User: The target is DnaJ-like protein subfamily B member 6 from ants (Formicidae).

Target sequence: MVDYYKVLEVQRTATSGDIKKAYRKLALKWHPDKNPDNLEEANKKFKEISEAYEVLSDGECSDLSIIC

Starting nanobody, numbered sequentially along the chain: QVQLQESGGGLVQPGGSLRLSCAASGLTSSTLAMGWFRQAPGKEREFVAMILLIIGSTDYADSVKGRFTISRDNGKNTVYLQMDSLKPEDTAVYYCAASKRALYKMRLVSDYASWGQGTQVTVSS

Folding the sequences together gives this model.
Amino acid sequence: MVDYYKVLEVQRTATSGDIKKAYRKLALKWHPDKNPDNLEEANKKFKEISEAYEVLSDGECSDLSIIC
Amino acid sequence: QVQLQESGGGLVQPGGSLRLSCAASGLTSSTLAMGWFRQAPGKEREFVAMILLIIGSTDYADSVKGRFTISRDNGKNTVYLQMDSLKPEDTAVYYCAASKRALYKMRLVSDYASWGQGTQVTVSS
């Protein structure tokens, strides 16, 4: 079971704005241009944080239903 | 559902410029990537450009790099394709595409889940 809040390094009480900000921070950090010697890991991290954002930004997954 | 509407196509002379727009509506707050593809008669749909919406990172096909610029409108899920120094080889139907997922490069048709109906660009003397 994936804890998407941990993936984005935010609290379960994070607002949608907090989640977007966290995604932006991690996406910039793991961008392949910033990680040229580690493309495979960067791409993996990009996929993980993208999935977390997709789930947590969905209005049907409330704070009480993070496991959706 | 994300719904995509292209506009801005038309007829232009070689060396000319056009600006395409793609407006996204629906569940657009979770859209992470948008791109442009094109399809000439009798050819496969090919990648043109893409942008990661939240961070602004872009990628271009080699054939258009330096001539085309993808950008986005702040606060809206609208992307633009500025096409400069147009050539007859750029003649095609241009399609806007969108995805809820983001890879650092998304050049495959299968990377995108939502598509517009296309806008014709014709570059002719």
């Amino acid at each position: 079971m994936v804890d998407y809040y941990k993936v984005l390094e935010v609290q379960r009480t994070a607002t949608s704005g907090d989640i977007k900000k966290a995604y932006r921070k991690l996406a910039l950090k793991w961008h392949p241009d910033k990680n040229p010697d580690n493309l495979e890991e960067a791409n993996k991290k990009f996929k993980e944080i993208s999935e977390a954002y997709e789930v947590l930004s969905d209005g049907e997954c409330s704070d009480l239903s993070i496991i959706c | 559902q994300v719904q995509l509407q292209e506009s801005g196509g038309g007829l232009v002379q070689p060396g000319g410029s056009l600006r395409l727009s793609c407006a996204a509506s629906g569940l657009t707050s979770s859209t992470l990537a948008m791109g442009w593809f094109r399809q000439a008669p009798g050819k496969e749909r090919e990648f043109v450009a893409m942008i990661l919406l939240i961070i602004g990172s872009t990628d271009y096909a080699d054939s258009v790099k330096g001539r085309f610029t993808i950008s986005r409108d702040n606060g809206k899920n609208t992307v633009y394709l500025q096409m400069d120094s147009l050539k007859p080889e750029d003649t095609a139907v241009y399609y806007c595409a969108a995805s809820k997922r983001a890879l650092y490069k998304m050049r495959l048709v299968s990377d995108y889940a939502s598509w517009g109906q296309g806008t014709q660009v014709t570059v002719s003397s």

Reply: All structures and binding effects here are computed, and would take experiments to confirm.

User: Would you expect Ile54→Arg, in the binder's CDR2, to help it engage the target?

Reply: No, it should hinder engagement severely. Ile54 rests against the target's Lys20, Tyr23, Arg24 and Tyr53, whereas the arginine candidate has no reliable modelled pose. A plausible cause is repulsion from placing a positive charge beside that lysine and arginine.

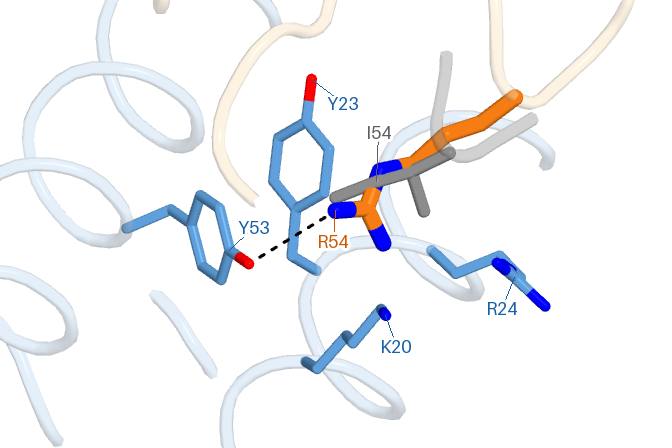
Ile54→Arg near target Lys20, Tyr23, Arg24 and Tyr53, with the old side chain gray, the new one orange and target residues blue. Here and below, any dashes link polar atoms that lie close in one sampled model; the text counts only contacts that most of the models share.

User: Relative to the reference, still the starting design, is the Tyr104→Ile candidate a tighter or a looser binder?

Reply: Neither; predicted affinity roughly matches the reference. In this pose the CDR3 tyrosine leans only on the target's Pro32. Isoleucine keeps that contact and also reaches Phe46, without a clear gain, so the tyrosine stays.

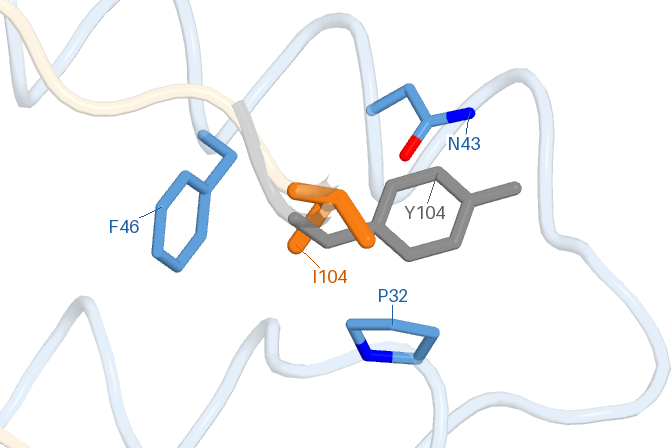
Tyr104→Ile with target Pro32, Asn43 and Phe46.

User: How would you classify Leu52→Phe with Ala102→Leu: enhancing, neutral or detrimental to affinity?

Reply: Detrimental, by prediction. Leu52 in CDR2 contacts the target's Phe46, and the backbone of Ala102 in CDR3 hydrogen-bonds to the target's Ser50. With both enlarged, no dependable pose emerges. Crowding is possible, but neither mutation can be singled out.

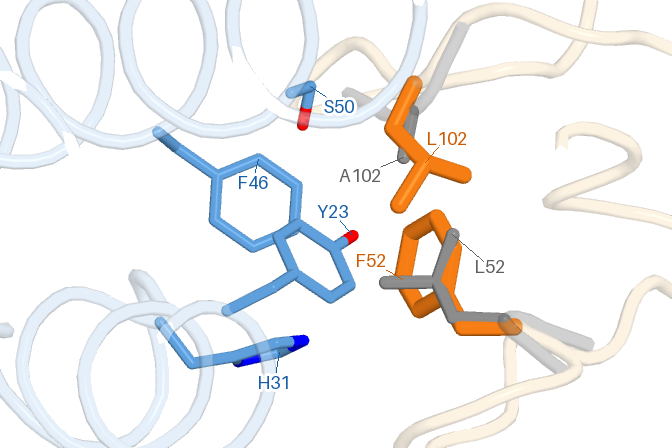
Leu52→Phe and Ala102→Leu among target Tyr23, His31, Phe46 and Ser50.

User: Is the candidate with Ile55→Ser and Ala102→His a stronger binder than the reference?

Reply: No, it is predicted to be much weaker. Ile55 in CDR2 covers the target's Arg24, Ala27, Leu28 and Phe46, a largely nonpolar patch that serine is poorly suited to fill. Histidine meanwhile adds bulk near target Ser50. Either could explain why the candidate cannot be placed with confidence.

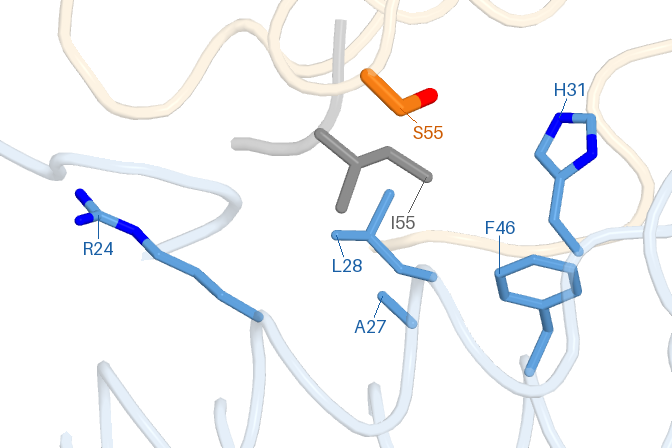
Ile55→Ser with target Arg24, Ala27, Leu28, His31 and Phe46.

User: Does the nanobody bind the target better with Lys100→Arg?

Reply: No, about the same in the predictions. This CDR3 lysine lies against the target's Glu54, while arginine only grazes Glu54 and Asp58. Both offer a positive charge to an acidic area, which may be why the exchange matters little. Lysine stays.

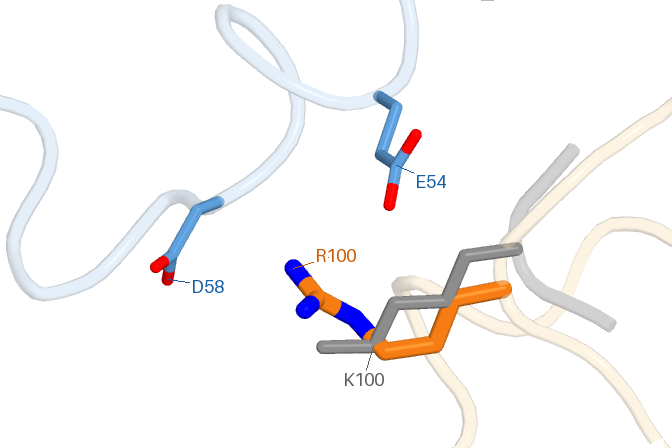
Lys100→Arg beside target Glu54 and Asp58.

User: Would you expect Leu32→Phe, in CDR1, to help engagement?

Reply: Yes, it should help greatly, and this candidate becomes the reference. Leucine contacts the target's Tyr23, Ser50 and Tyr53. Phenylalanine keeps the first two, and the pose shifts. Binder Ser30 now sits against target Glu54 and hydrogen-bonds to it, while binder Ser29 trades its backbone hydrogen bond to Tyr53 for packing. Binder Ile54 leaves target Lys20, and Lys100 leaves Glu54. The benefit may come both from an aromatic ring suiting Tyr23 and from this reseating of CDR1.

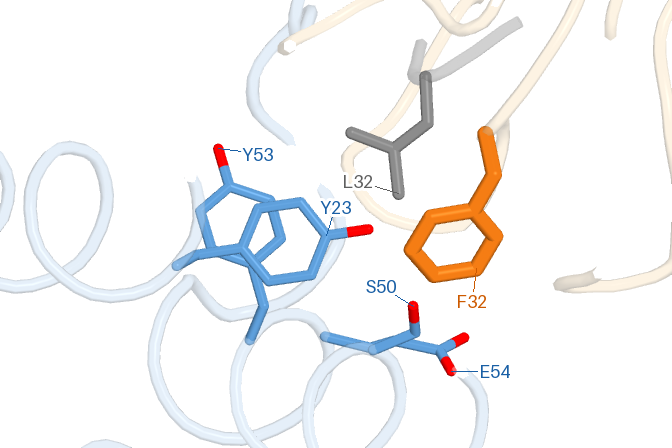
Leu32→Phe among target Tyr23, Ser50, Tyr53 and Glu54.

User: Relative to this new reference, does Ser30→Val make a tighter or a looser binder?

Reply: Much looser, as modelled. Valine still touches the target's Glu54 but has no hydroxyl to hydrogen-bond with it. The pose moves, and binder Ala102 and Leu103 lose contact with target Phe46 and Asn43, respectively. The serine's bond probably helps hold the whole arrangement in place.

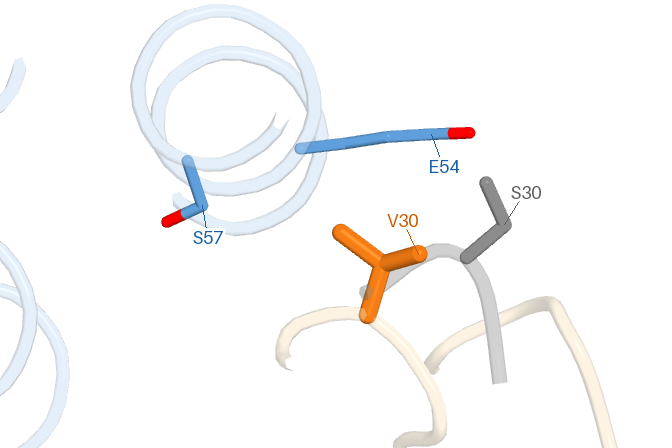
Ser30→Val near target Glu54 and Ser57.

User: And Ser30→Asp: enhancing, neutral or detrimental?

Reply: The predicted effect is detrimental. Aspartate loses the hydrogen bond to the target's Glu54 and ends up close to the target's Asp58, another negative charge. The binder shifts, with its Phe32 moving from target Ser50 to Tyr53. Together with valine, this suggests that the site wants a hydrogen-bond donor, and that polarity alone is insufficient.

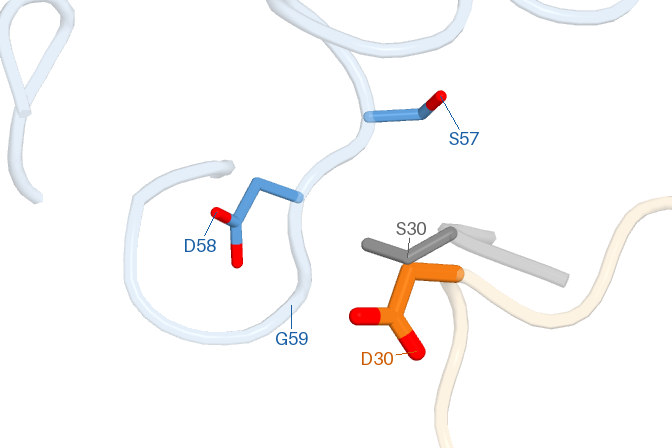
Ser30→Asp near target Ser57, Asp58 and Gly59, with the old binder laid onto the new pose.

User: Is the Ser29→Asn candidate a stronger binder than the reference?

Reply: No, far weaker by prediction. This CDR1 serine nestles against the target's Tyr53, whereas asparagine merely brushes Ser16, Tyr53 and Ser57 there. In the altered pose, the neighbouring binder Ser30 also loses its hold on target Glu54. The larger side chain seems to fit poorly enough to unseat the loop.

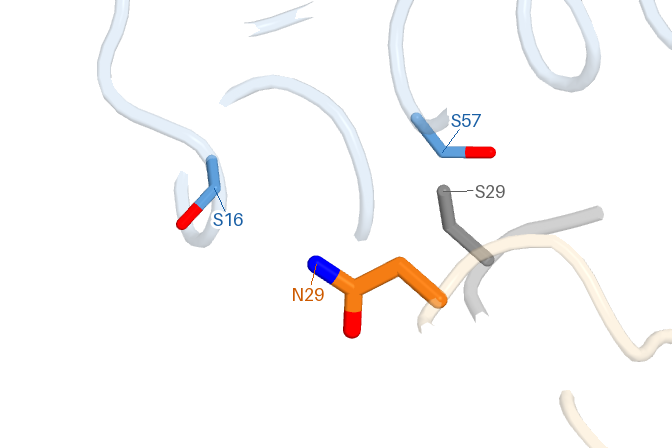
Ser29→Asn near target Ser16 and Ser57, with the old binder laid onto the new pose.

User: Does the nanobody bind better with Leu52→Arg and Tyr104→Phe?

Reply: No, it is expected to bind far worse, and no trustworthy pose is found. In the current reference, Tyr104 is surrounded by the target's Ala27, Trp30, His31, Pro32, Ala42, Asn43 and Phe46. Its hydroxyl bonds to the Ala27 backbone, and its own backbone to Asn43. Phenylalanine lacks that hydroxyl, while arginine brings a charge to Leu52's nonpolar contact with target Phe46. Either or both could be responsible.

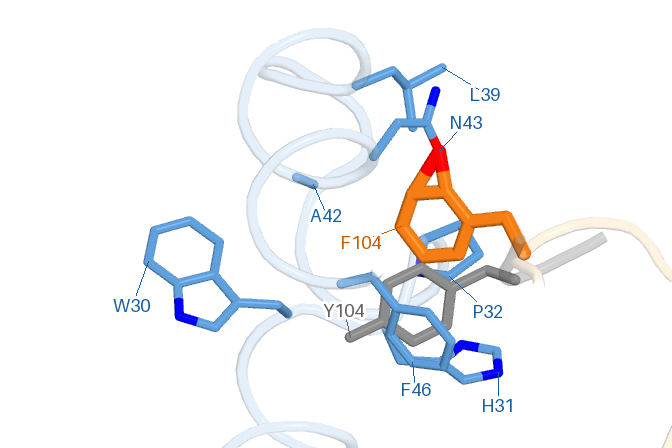
Tyr104→Phe among target Trp30, His31, Pro32, Leu39, Ala42, Asn43 and Phe46.

User: Would you expect Ala102→Gly to help engagement?

Reply: No, it should hinder it. Alanine now fits against the target's Phe46 and Lys47, while glycine hardly reaches those residues or Ser50. Binder Leu103 also loses target Asn43, although Tyr104 gains a hydrogen bond to the target's Trp30 backbone. The methyl group probably supplies useful packing, and glycine may make the loop more flexible too.

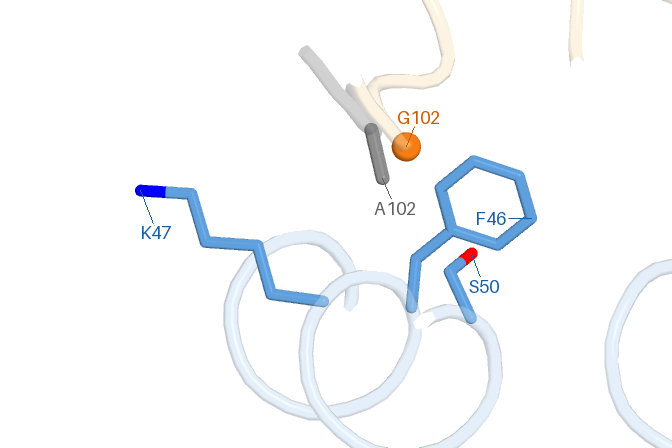
Ala102→Gly beside target Phe46, Lys47 and Ser50.

User: With Ala102→Thr and Tyr104→Val, is binding tighter or looser than in the reference?

Reply: Much looser, the predictions say. Threonine contacts the target's Ser50 instead of Phe46 and Lys47. Valine retains only target His31, Pro32 and Phe46, with none of the tyrosine's hydrogen bonds, and binder Leu52 comes away from Phe46. An underfilled pocket at 104 is a reasonable suspect, but threonine may share the blame.

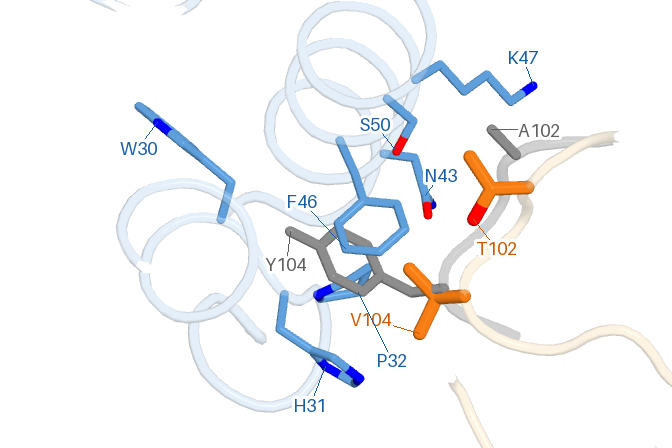
Ala102→Thr and Tyr104→Val with target Trp30, His31, Pro32, Asn43, Phe46, Lys47 and Ser50.

User: How would you classify Ser57→Lys with Lys105→Tyr: enhancing, neutral or detrimental?

Reply: Enhancing, as computed, and both mutations carry forward into the new reference. In CDR2, the binder's Ser57 hydrogen-bonds to target His31; lysine instead lies along Leu28 and His31 and forms a salt bridge with Asp33. In CDR3, Lys105 only skims that aspartate, whereas tyrosine settles against target His31, Pro32 and Leu39. Both now engage the same target loop, and their separate contributions are unknown.

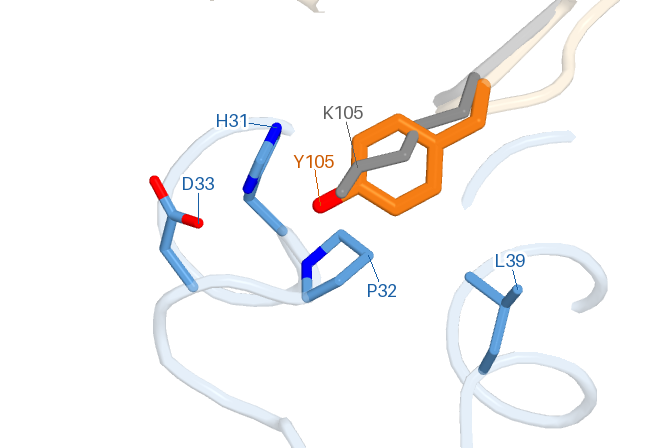
Lys105→Tyr against target His31, Pro32, Asp33 and Leu39.

User: Is the candidate with Ile55→Val and Lys57→Gly stronger than that reference?

Reply: No, it is modelled as weaker. Valine keeps the target's Ala27 and Leu28 and picks up Phe46, but loses Arg24, as does binder Ile54. Glycine makes no lasting contact, so the lysine's packing and salt bridge disappear. Binder Tyr105 gains a hydrogen bond to target Asp33, apparently too little to offset the combined losses.

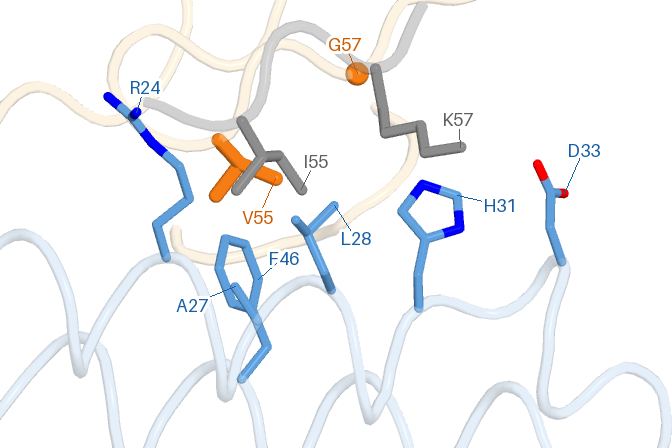
Ile55→Val and Lys57→Gly with target Arg24, Ala27, Leu28, His31, Asp33 and Phe46.

User: Does the nanobody bind better with Ile54→Gln and Tyr104→Trp?

Reply: No, predicted binding is about the same, so the reference stands. Like isoleucine, glutamine contacts the target's Tyr23; it adds Tyr53 and replaces packing on Arg24 with a backbone hydrogen bond. Tryptophan occupies the tyrosine's pocket, hydrogen-bonding to target Asn43 and the Ala42 backbone instead of the Ala27 and His31 backbones. The pose shifts, and binder Ala102, Leu103 and Tyr105 each lose a contact. Both mutations may be tolerated, or one may compensate for the other.

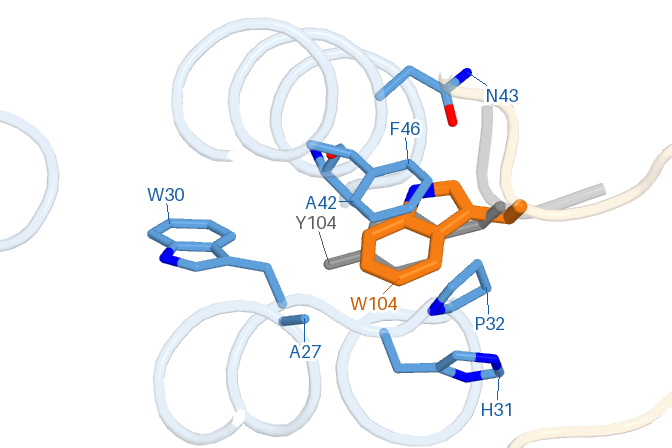
Tyr104→Trp among target Ala27, Trp30, His31, Pro32, Ala42, Asn43 and Phe46.

User: Would you expect Leu27→Asn with Tyr104→Leu to help engagement?

Reply: No, the pair should hinder it severely. Leu27 in CDR1 scarcely meets the target's Cys61, and asparagine has no stable contact. Leucine at 104 reaches only target His31, Pro32 and Phe46, without hydrogen bonds. The binder moves, and its Ser29 and Ser30 let go of target Tyr53 and Glu54. The larger direct loss is at 104, though asparagine could also disturb CDR1.

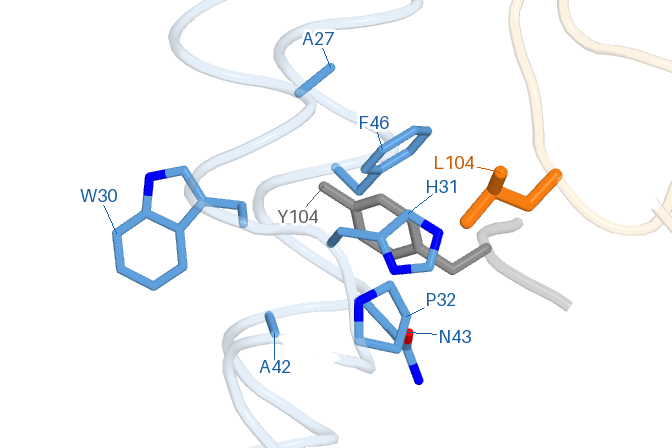
Tyr104→Leu among target Ala27, Trp30, His31, Pro32, Ala42, Asn43 and Phe46.

User: Relative to the reference, do Thr28→Ala and Leu52→Val give a tighter or a looser binder?

Reply: A far looser one is predicted, with no credible pose. Thr28 in CDR1 only grazes the target's Cys61, while Leu52 rests on the target's Phe46. The shorter valine might fail to reach that ring, but these few contacts do not fully explain so large a drop.

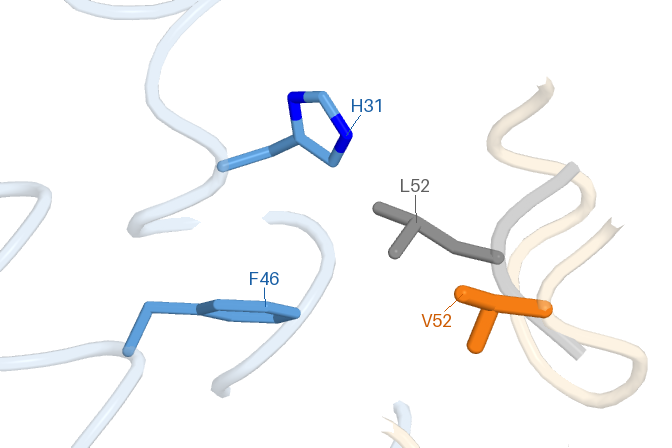
Leu52→Val near target His31 and Phe46.

User: Is Leu27→Ala with Ala102→Tyr enhancing, neutral or detrimental?

Reply: Strongly detrimental in the predictions, and the binder's placement is uncertain. Leu27 has only its faint contact with target Cys61 to lose, though it may support its own loop. Ala102 sits close against target Phe46 and Lys47, where a tyrosine ring may not fit. Every candidate that enlarges 102 fares worse, but each has a second mutation, so crowding remains an inference.

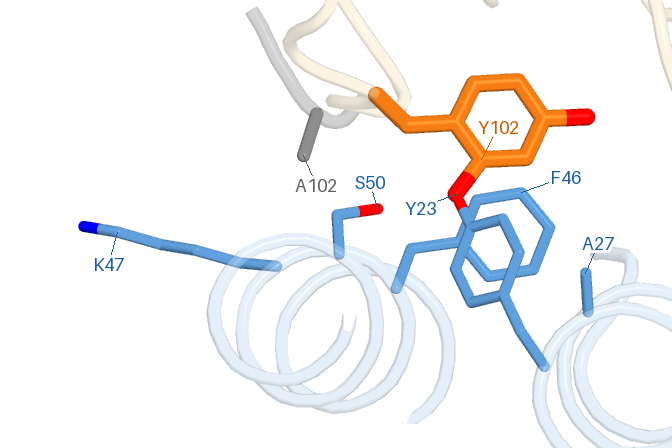
Ala102→Tyr with target Tyr23, Ala27, Phe46, Lys47 and Ser50.

User: Is the Ile55→Glu candidate a stronger binder than the reference?

Reply: No, it is predicted to be far weaker. Isoleucine lies across the target's Arg24, Ala27 and Leu28, and glutamate yields no convincing pose. Although it could in principle pair with the arginine, losing nonpolar packing and burying a charge against alanine and leucine probably cost more.

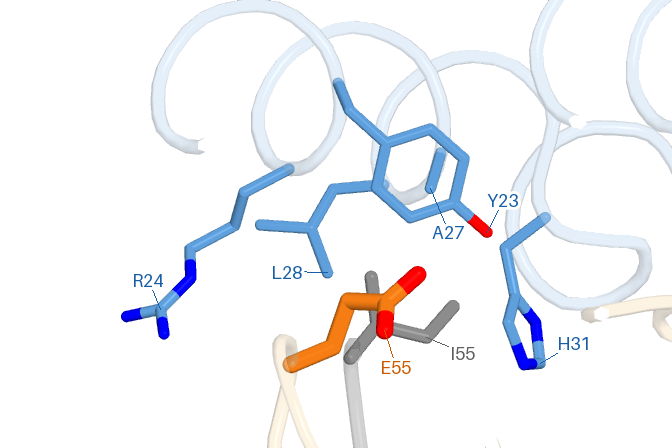
Ile55→Glu among target Tyr23, Arg24, Ala27, Leu28 and His31.

User: Which design is best overall, and what does this target want from a binder?

Reply: The best carries Leu32→Phe, Ser57→Lys and Lys105→Tyr. It is predicted to bind far better than the starting nanobody, with moderate confidence in the modelled interface.

Its sequence is: QVQLQESGGGLVQPGGSLRLSCAASGLTSSTFAMGWFRQAPGKEREFVAMILLIIGKTDYADSVKGRFTISRDNGKNTVYLQMDSLKPEDTAVYYCAASKRALYYMRLVSDYASWGQGTQVTVSS

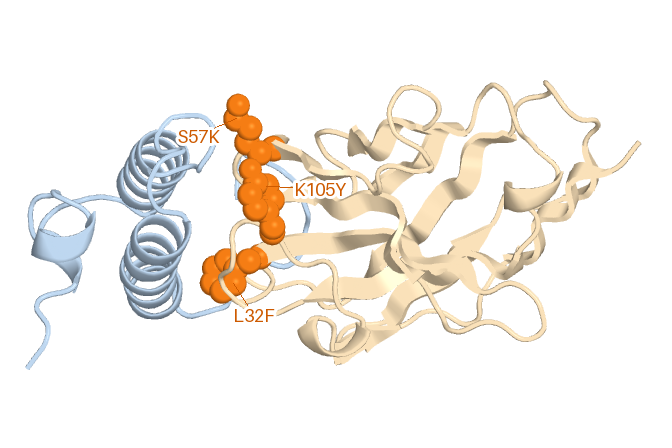
The whole final complex, with the target pale blue, the binder pale orange and the side chains changed by Leu32→Phe, Ser57→Lys and Lys105→Tyr as orange spheres.

In CDR1, the predictions favor phenylalanine at 32, against the target's Tyr23 and Ser50, together with two small serines. Binder Ser29 fits against target Tyr53 and hydrogen-bonds to target Ser57, while Ser30 bonds to target Glu54.

In CDR2, they favor nonpolar side chains on the target's helices: Leu52 on Phe46, and Ile55 across Arg24, Ala27 and Leu28. Position 54, beside target Tyr23 and Arg24, suits isoleucine and may accept neutral glutamine. Lysine at 57, paired with target Asp33, is favored in combination with CDR3's Tyr105 on target His31, Pro32 and Leu39.

Elsewhere in CDR3, they favor a compact alanine at 102 against target Phe46 and Lys47. Once Phe32 is present, position 104 appears to want a large aromatic that can also hydrogen-bond, tyrosine or perhaps tryptophan, in the pocket running from target Ala27 and Trp30 to Asn43 and Phe46.

Single mutations argue against arginine at binder position 54, glutamate at 55, asparagine at 29, valine or aspartate at 30, and glycine at 102. With less certainty, because the evidence comes from pairs, the predictions also favor leaving Leu52 alone, keeping bulk away from 102 and avoiding smaller aliphatic side chains at 104 in the final pose.